# Building a minibinder against GltC: what each mutation does at the interface

A single acidic residue, an aspartate on a helix, stands out at this site on GltC, an HTH-type transcriptional regulator from Actinomycetes. Its neighbours are mostly nonpolar, polar or basic, so it is a natural partner for a positive charge. The target here is the following chain, which may be one domain of the full protein.

Target sequence: MDQWTSHLAPQLRALVELSAHDGHMTQAALALDIPQSSMSRRIHALQTALGVPLLIHDGRTVRLTPEARRLAARARDPLAELDRTLAELTGDADPEHGTVRFGFPLTMGSGHIPDLLAAFRHRHPGIRVLLKQAHGTQLGAELMTGHLDLAVVIPAPERLHHTPIGIQQIQVAVPAGHRLAAAAELRLDELAAETFIANPPSYNLRQLTETWCREAGYTPNIAIEVTEFGTIRELISRGLGIALLPHDDRTLPGICEIPLAGRGRHRSIALAWGTTTRAAPTRRLNDFLLQHFSPTAVNSGETRDA

The binder is a 74-residue minibinder.

Starting binder sequence: MFDGDYSYTMEVYGYRYWLAIVPPPDLDSDLYKIIFKIAKGNKLVINEVTEFKTKKEGEKLIKKYEKIAKKELQ

Folding the sequences together gives this model.
Amino acid sequence: MDQWTSHLAPQLRALVELSAHDGHMTQAALALDIPQSSMSRRIHALQTALGVPLLIHDGRTVRLTPEARRLAARARDPLAELDRTLAELTGDADPEHGTVRFGFPLTMGSGHIPDLLAAFRHRHPGIRVLLKQAHGTQLGAELMTGHLDLAVVIPAPERLHHTPIGIQQIQVAVPAGHRLAAAAELRLDELAAETFIANPPSYNLRQLTETWCREAGYTPNIAIEVTEFGTIRELISRGLGIALLPHDDRTLPGICEIPLAGRGRHRSIALAWGTTTRAAPTRRLNDFLLQHFSPTAVNSGETRDA
Amino acid sequence: MFDGDYSYTMEVYGYRYWLAIVPPPDLDSDLYKIIFKIAKGNKLVINEVTEFKTKKEGEKLIKKYEKIAKKELQ
């Protein structure tokens, strides 16, 4: 059953074309640039494969059966979709029309990425961008399965096609009244006695926190697990712990962000995709982001009276 | 020509210098891009994207931009 869809595409195309020409075999064949005999063979092969009559012979004329008309009507849009998909793979698609399934990180939902997407839409109104926000492991998995066409991923993925576009600086966030809040920078070994708030273990930032603390000689005391970064900041502001977090321009009263001492206190940011070739609309978004994405991109809020 | 991802970055007085090489998008293209940016937060102070085809052109552009970035460090 499933093999006939791959072997019947020319026959289904022939039927769709024949229906568009009201059953006129010679006209449909001309439109497909094939001999009339080939057109006839394709229709008869389809009829044989389906076991359903597709043509009515009325003297010297041939007409489509109701079944054939129904099939042609329902096959038209799926075949056009397949043709667009194949054209995208071969580079023949219209670069100004189509859909891009685009993913981006949980830490970049305000300001920069939304601004860039708005600007992209103004420049390319024929390209629909379908958005998904997730942590990096999930974005990577969805690129691999084709559920996303393109994503900003943090950190840069090892097993996907990608282009580096920047870095995300990681800092210590502490309550404003914390004994370390006035420090110009902090070493990780100064945090050994602190209570940490972190993401669940599947999150890269959690793993990075554990790795960096272990390199400094200790296992962090993680007392609270939270997926949402705004919530982490709220809990910190109330004195419930500290966290290693990406810099965020949205000021929250009651917390201080302090730089970490040492090299490499950042995560790589990349544009990533799962396939060797990309559709033209996807390449449009990719090139736009390569040009306009800030290598120091941060979450930012709306500025009041700025 | 360029065997892997190339990127170079440094931070000077709160500004980030970023240099990256983007290989051709498919096997039939020989068109590389070099991206040079100076940024703070979400704002791009410098944003240059230049295309090149040959290794010599690419190496010349890399040296040009690395020199600019190092000069601003001093």
């Amino acid at each position: 059953m499933d093999q006939w869809t791959s072997h019947l595409a020319p026959q289904l195309r022939a039927l769709v074309e024949l229906s568009a020409h009201d059953g006129h075999m010679t006209q449909a064949a001309l439109a497909l640039d094939i001999p009339q005999s080939s057109m006839s063979r394709r229709i008869h092969a389809l009829q044989t494969a389906l076991g359903v009559p597709l043509l009515i012979h009325d003297g010297r004329t041939v007409r489509l059966t109701p079944e054939a008309r129904r099939l042609a009507a329902r096959a038209r849009d799926p075949l056009a979709e397949l043709d667009r998909t194949l054209a995208e793979l071969t580079g023949d698609a219209d670069p100004e029309h189509g859909t891009v399934r685009f993913g981006f990180p949980l830490t970049m939902g305000s300001g920069h990425i939304p601004d860039l997407l708005a600007a992209f839409r103004h420049r390319h109104p024929g390209i629909r961008v379908l958005l998904k926000q997730a942590h990096g492991t999930q974005l990577g998995a969805e690129l691999m399965t084709g559920h996303l066409d393109l994503a900003v991923v943090i950190p840069a993925p090892e097993r996907l096609h990608h282009t580096p576009i920047g870095i995300q600086q990681i800092q210590v966030a502490v309550p404003a009244g914390h004994r370390l809040a006035a420090a110009a920078e902090l070493r990780l070994d100064e945090l050994a006695a602190e209570t940490f708030i972190a993401n669940p273990p599947s999150y890269n930032l959690r793993q990075l926190t554990e790795t960096w603390c272990r390199e400094a000689g200790y296992t962090p005391n993680i007392a609270i697990e939270v997926t949402e970064f705004g919530t982490i900041r709220e809990l910190i502001s109330r004195g419930l712990g500290i966290a290693l977090l990406p810099h965020d321009d949205r000021t929250l009263p009651g917390i201080c962000e302090i730089p970490l001492a040492g090299r490499g206190r950042h995560r790589s940011i990349a544009l990533a995709w799962g396939t060797t070739t990309r559709a033209a609309p996807t390449r449009r978004l990719n090139d736009f982001l390569l040009q306009h994405f800030s290598p120091t991109a941060v979450n930012s809020g709306e500025t009041r009276d700025a | 020509m360029f065997d892997g991802d190339y990127s170079y970055t440094m931070e000077v007085y709160g500004y980030r210098y970023w240099l990256a090489i983007v290989p051709p998008p498919d096997l039939d293209s020989d068109l590389y891009k070099i991206i040079f940016k100076i940024a703070k937060g979400n704002k791009l102070v410098i944003n240059e994207v230049t295309e090149f085809k040959t290794k010599k052109e690419g190496e010349k552009l890399i040296k040009k931009y690395e020199k600019i970035a190092k000069k601003e460090l001093q």

The aspartate is the target's Asp287, and the binder's Lys33 forms a salt bridge with it. Nearby, the binder's strands run along the target's helix end (Leu290 to His292), the loop after it (Phe293 to Ser300) and a strand (His162 to Ile167).

Nothing here was measured in the lab: the structures and the binding effects are all computational predictions. Each candidate is compared with the parent sequence, meaning the best design so far.

## Candidate 1: p.Lys37Leu and p.Asn42Leu

In the parent sequence, the Lys37 side chain hydrogen-bonds to the backbone of the target's Leu290, Gln291 and Phe293, and packs against Pro295. Asn42, in a binder loop, packs on the target's His112 and hydrogen-bonds to the backbone of Val298 and to Ser300.

The pair is predicted to weaken binding greatly, so the parent sequence stays. The model finds no dependable placement for this candidate, so its new contacts can't be read. Leucine's side chain can't hydrogen-bond, which probably hurts at one or both positions.

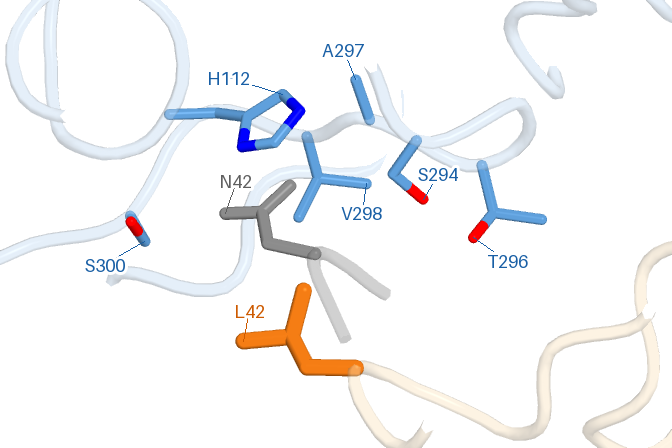
Close-up of p.Asn42Leu laid onto the parent's pose, with the old side chain gray, the new one orange and the target's His112, Val298 and Ser300 among the residues in blue. In every panel, a dashed line is a polar contact in that particular model; the discussion ignores those that don't recur across predictions.

## Candidate 2: p.Arg16Glu and p.Lys33Met

Arg16 sits on a binder strand and packs against the target's Ile167 and Thr296. Lys33 holds the salt bridge to Asp287.

This candidate is predicted to bind far more weakly, and the parent sequence is unchanged. Again, no trustworthy arrangement emerges. Methionine carries no charge to pair with Asp287, a likely part of the problem, but the two mutations can't be separated.

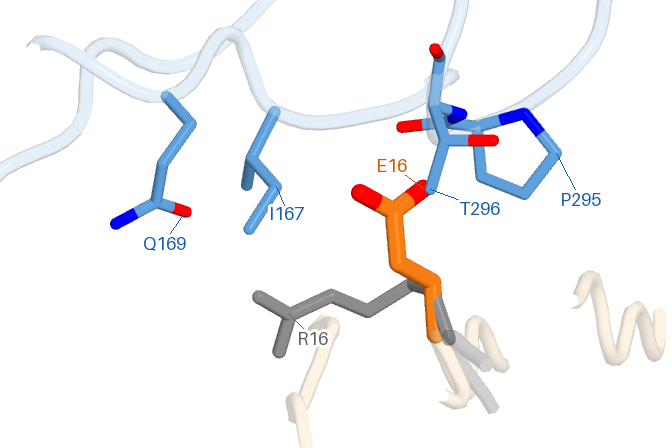
Close-up of p.Arg16Glu laid onto the parent's pose, near the target's Ile167, Gln169, Pro295 and Thr296.

## Candidate 3: p.Ala20Ile, p.Lys37Leu and p.Leu44Phe

Ala20 has no steady contact with the target. Lys37 makes the backbone hydrogen bonds described above, and Leu44 packs against the target's His292 and Ser294.

Predicted binding drops sharply, and the parent sequence stays. The binder's position is too uncertain to interpret. Losing the polar end of Lys37 is a plausible contributor, as in the first candidate, though the other two mutations may share the blame.

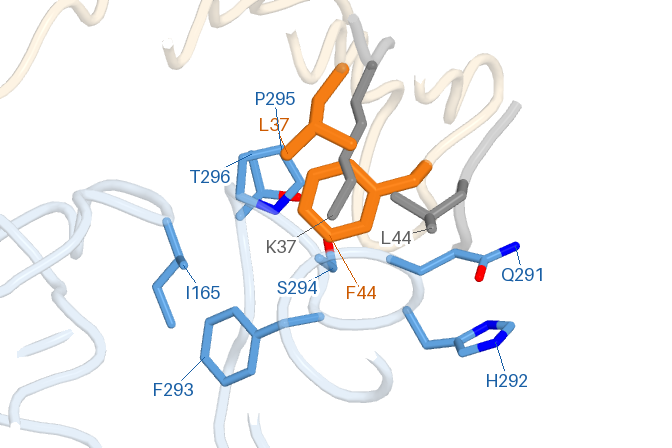
Close-up of p.Lys37Leu and p.Leu44Phe laid onto the parent's pose, with the target's Gln291, His292, Phe293, Ser294 and Pro295 among the residues drawn.

## Candidate 4: p.Arg16Val and p.Pro25Leu

Arg16 still packs on the target's Ile167 and Thr296. Pro25, in a binder loop, has no steady target contact.

The pair is predicted to strengthen binding by a large margin, and both mutations are carried into the new parent sequence. Val16 keeps only the Thr296 contact, while Leu25 packs against the target's Trp273. Next to it, the binder's Asp26 gains a salt bridge with Arg278 and packs on Arg283, and Leu27 packs on Thr276. A nonpolar side chain meeting Trp273 probably helps, but the share owed to each mutation is unknown.

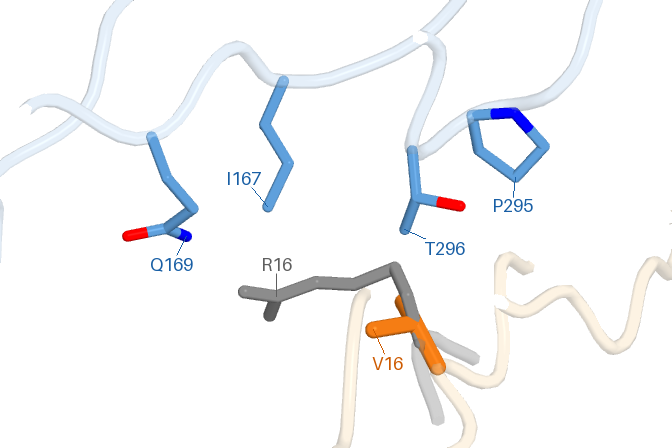
Close-up of p.Arg16Val near the target's Ile167, Gln169, Pro295 and Thr296.

## Candidate 5: p.Asn47Arg

The side chain of Asn47, on a binder strand, hydrogen-bonds to the backbone of the target's Gln291.

This single mutation is predicted to weaken binding severely; the parent sequence stays. No reliable pose is available to show where Arg47 goes. Arginine is much larger than asparagine, so crowding is a reasonable guess.

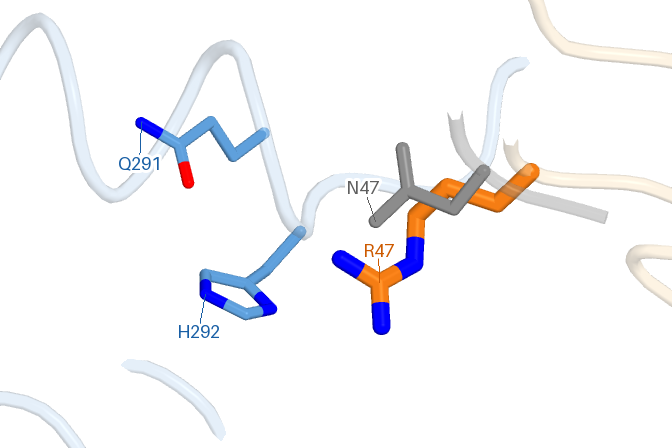
Close-up of p.Asn47Arg beside the target's Gln291 and His292.

## Candidate 6: p.Ser7Ala

Ser7, on the binder's first strand, only grazes the target's Pro164.

Predicted binding is essentially unchanged, and the parent sequence is kept. Ala7 has the same marginal contact, while Leu27 loses its packing on the target's Thr276. The serine hydroxyl apparently contributes little here.

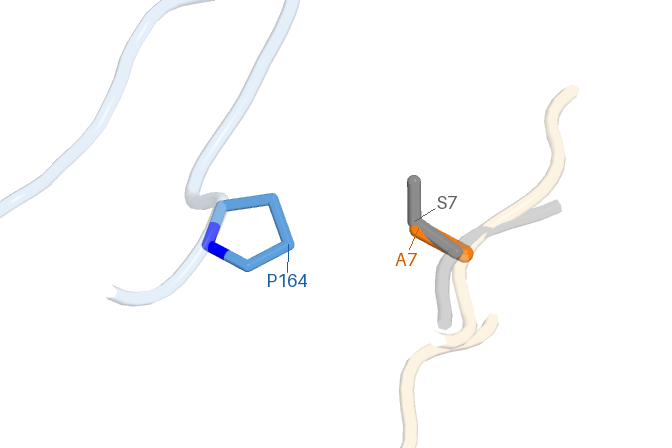
Close-up of p.Ser7Ala next to the target's Pro164.

## Candidate 7: p.Asn47Tyr

Asn47 is again the residue replaced, with its side-chain hydrogen bond to the backbone of Gln291.

The mutation is predicted to weaken binding, clearly but less drastically than arginine did, and is not carried forward. Tyr47 packs on Gln291, but the hydrogen bond is gone. Two salt bridges elsewhere also disappear: Asp28 with the target's Arg283, and Lys33 with Asp287. Tyrosine, like arginine, is probably too large for this spot.

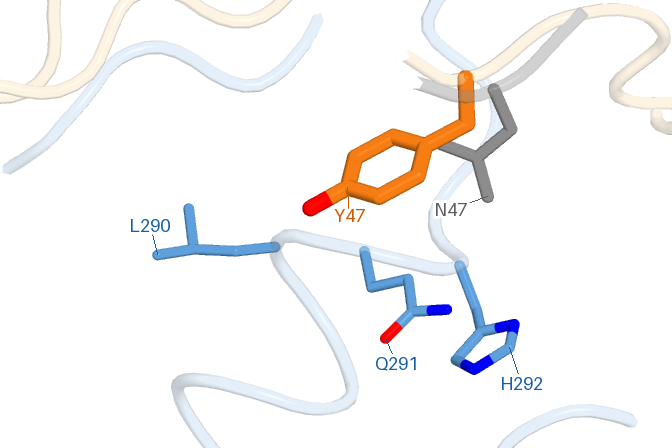
Close-up of p.Asn47Tyr with the target's Leu290, Gln291 and His292.

## Candidate 8: p.Lys37Arg

This mutation keeps the positive charge of Lys37, whose side chain bonds to the backbone of the target's Leu290, Gln291 and Phe293.

Even so, the candidate is predicted to bind much more weakly, and the parent sequence holds. The model offers no settled pose for Arg37. Charge alone is evidently not enough; arginine's larger end group may not fit where lysine does.

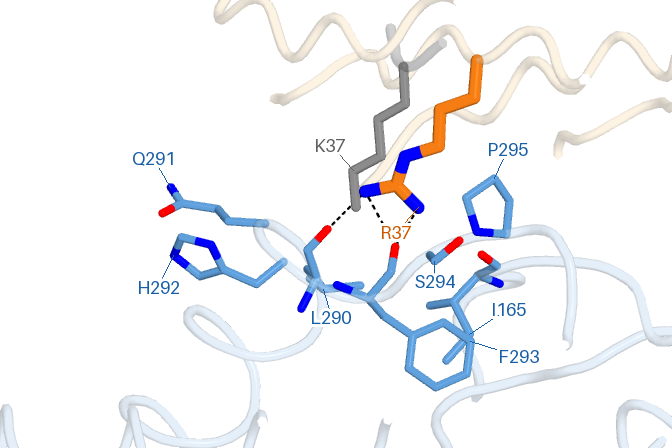
Close-up of p.Lys37Arg among target residues including Leu290, Gln291, Phe293 and Pro295.

## Candidate 9: p.Ser7Leu, p.Leu25Phe and p.Asp28Gln

Ser7 grazes the target's Pro164, Leu25 packs on Trp273, and Asp28 forms a salt bridge with Arg283.

The trio is predicted to bind more tightly, and all three mutations join the parent sequence. Leu7 now packs on Pro164. Phe25 reaches Trp273, Thr282, Arg283 and Asn286, while Gln28 has no steady contact. Val22 gains packing on Thr163 and Leu290, but Asp5 loses its contacts with His162 and Pro164, and Asp26 no longer packs on Arg283. The broad aromatic surface of Phe25 is a likely asset, although the three effects are not isolated.

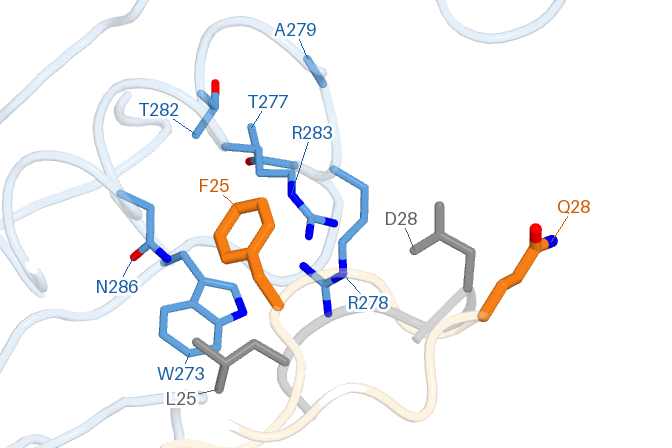
Close-up of p.Leu25Phe and p.Asp28Gln, with the target's Trp273, Arg278, Thr282, Arg283 and Asn286 among the residues drawn.

## Candidate 10: p.Val16Asp and p.Val22Tyr

Val16 packs on the target's Thr296. Val22, on the same binder strand, packs on Thr163 and Leu290.

Together they are predicted to weaken binding greatly, so neither is kept. Yet Asp16 hydrogen-bonds to Thr296, and Tyr22 adds packing on Pro164 and a hydrogen bond to its backbone. Against that, Phe25 loses Arg283 and Asn286, and Gly41 loses its backbone hydrogen bond to Thr296. Tyrosine's bulk may disturb the fit, but the contacts don't fully explain so large a drop.

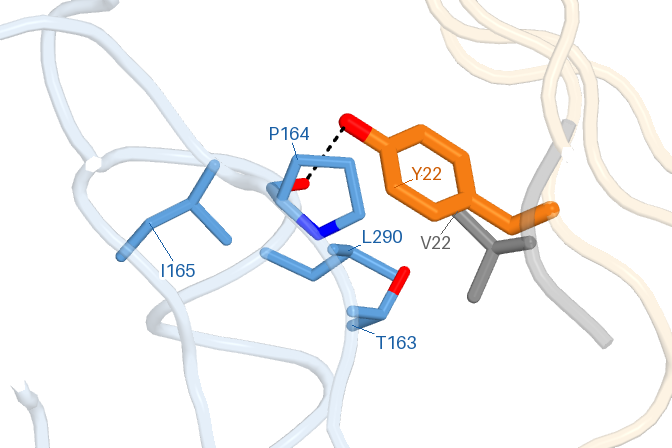
Close-up of p.Val22Tyr beside the target's Thr163, Pro164, Ile165 and Leu290.

## Candidate 11: p.Phe25Pro and p.Val49Ala

Phe25 packs on the target's Trp273, Thr282, Arg283 and Asn286. Val49, on a binder strand, packs on Gln291.

Predicted binding falls steeply, and the parent sequence remains. Pro25 has only a fleeting contact with Arg278, Ala49 makes marginal contact with Gln291, and the Lys33 salt bridge to Asp287 is lost. Removing the aromatic ring is a likely cause, with an unknown share from position 49.

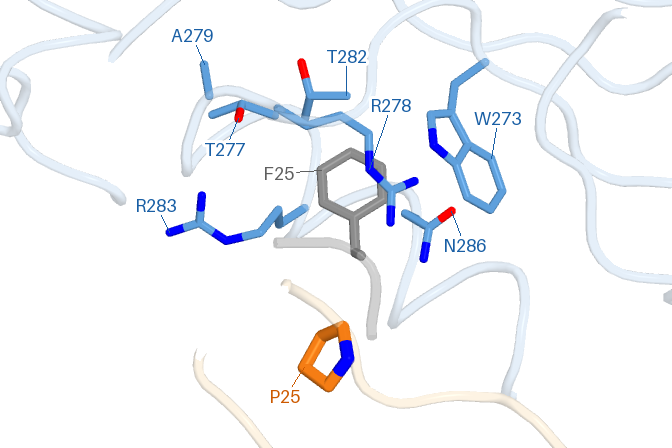
Close-up of p.Phe25Pro near the target's Trp273, Arg278, Thr282, Arg283 and Asn286.

## Candidate 12: p.Val22Ala

Val22 packs on the target's Thr163 and Leu290.

Trimming it to alanine is predicted to strengthen binding, and this mutation enters the parent sequence. Ala22 still packs on both residues, and the binder's Asp5 regains its hydrogen bond to His162 along with packing on His162 and Pro164. A smaller side chain probably lets the surroundings settle better.

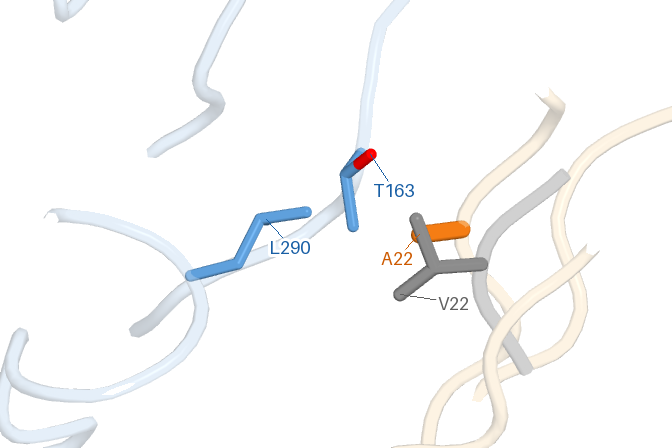
Close-up of p.Val22Ala with the target's Thr163 and Leu290.

## Candidate 13: p.Lys33Ala and p.Gly41Ala

Lys33 forms its salt bridge with Asp287. Gly41 makes hydrogen bonds through its own backbone to the target's Ser294 and Thr296.

The pair is predicted to bind far more weakly, and the parent sequence stays. Ala33 touches nothing steadily, Ala41 keeps only the Ser294 bond, and the binder shifts. Asp26 loses Arg278, while Ser29 and Asp30 lose contacts with Arg283. The missing positive charge opposite Asp287 probably matters, but Gly41 can't be ruled out.

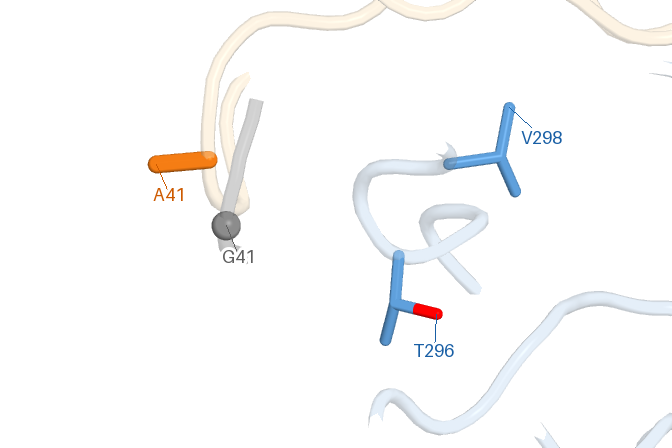
Close-up of p.Gly41Ala near the target's Thr296 and Val298.

## Candidate 14: p.Met1Asn, p.Ala22Val and p.Pro23Ile

Met1 has no steady contact. Ala22 packs on the target's Thr163 and Leu290, and Pro23 packs on His162 and Trp273.

This combination is predicted to weaken binding greatly and is dropped. The binder adopts a different placement, in which Val22 has no steady contact and Ile23 packs on Asp287. Asn1 remains uninvolved. The larger side chain at position 22 may contribute, but the cause can't be pinned to one mutation.

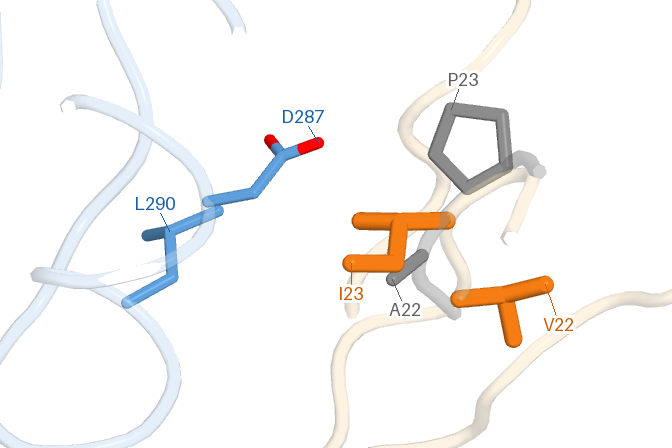
Close-up of p.Pro23Ile and p.Ala22Val, with the old binder laid onto the new pose and the target's Asp287 and Leu290 drawn.

## Candidate 15: p.Lys43Ser

Lys43 only brushes the target's Ser294.

Its replacement leaves predicted binding about where it was, and the parent sequence doesn't change. Ser43 has the same slight contact, so the lysine's charge seems to matter little here.

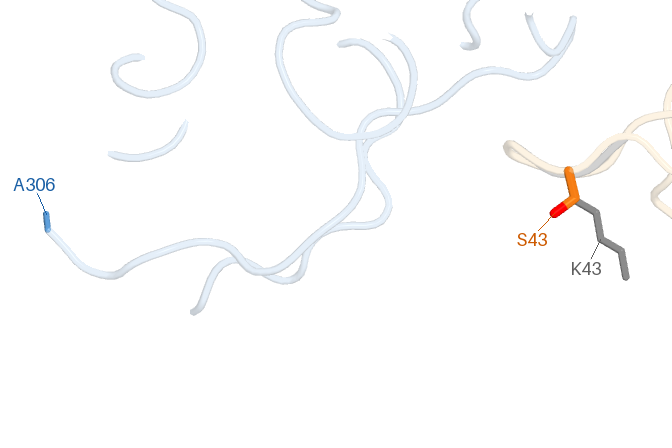
Close-up of p.Lys43Ser near the target's Ala306.

## Candidate 16: p.Phe25Ala, p.Ala39Lys and p.Leu44Ile

Phe25 packs on the target's Trp273, Arg278, Thr282, Arg283 and Asn286. Ala39 packs on Pro295, and Leu44 on His292 and Ser294.

The trio is predicted to bind much more weakly and is not adopted. Ala25 retains only a hydrogen bond from its own backbone to Arg278. Lys39 hydrogen-bonds to Ser294 and to the backbone of Pro295, Ile44 keeps Ser294 but not His292, and the binder shifts. Losing the large ring at position 25 is a likely factor, not an isolated one.

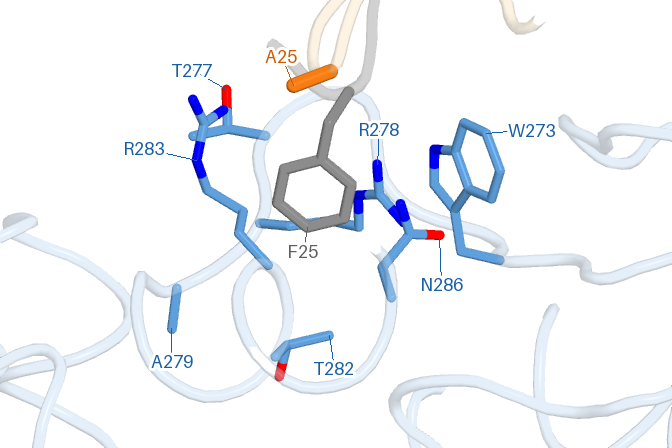
Close-up of p.Phe25Ala near the target's Trp273, Arg278, Thr282, Arg283 and Asn286.

## The best design

The best sequence is the parent left by p.Val22Ala. Relative to the start it carries p.Ser7Leu, p.Arg16Val, p.Val22Ala, p.Pro25Phe and p.Asp28Gln, and it is predicted to bind far more tightly.

Final binder sequence: MFDGDYLYTMEVYGYVYWLAIAPPFDLQSDLYKIIFKIAKGNKLVINEVTEFKTKKEGEKLIKKYEKIAKKELQ

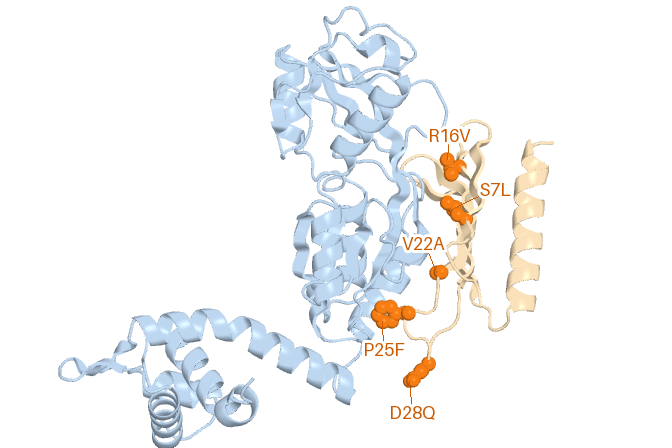
The whole final complex, with the target pale blue, the binder pale orange and the side chains that differ from the start shown as orange spheres.

## What this target wants from a binder

The clearest lessons come from single mutations. The predictions favor lysine at position 37, bonding to the backbone of the target's Leu290, Gln291 and Phe293; arginine is no substitute. They favor asparagine at position 47, where both larger replacements lose. At position 22 they favor a small side chain, with alanine ahead of valine.

At position 25 they favor a large aromatic side chain near Trp273. Proline and alanine both accompany heavy predicted losses there, though always alongside other mutations. Position 16 looks best with valine against Thr296; both acidic replacements sit in losing pairs. Leu7 arrives in a winning trio, so its own value is unproven, and the Asp28 salt bridge appears dispensable in that same trio.

Keeping Lys33 opposite Asp287 is sensible, since both candidates that remove it do badly, again in combinations. The same caution applies to keeping Asn42, Gly41, Leu44 and Pro23. Trp18, Ile35, Ser29 and Asp30 also touch the target in the final model, but no candidate tests them.

What to avoid, on these predictions, is bulk at positions 22 and 47, and any swap at Lys37 that relies on charge alone. Position 43 looks tolerant, and so is position 7 when serine becomes alanine. A new contact is no guarantee either: Asp16 and Tyr22 gain hydrogen bonds in a candidate that is still predicted to bind far more weakly.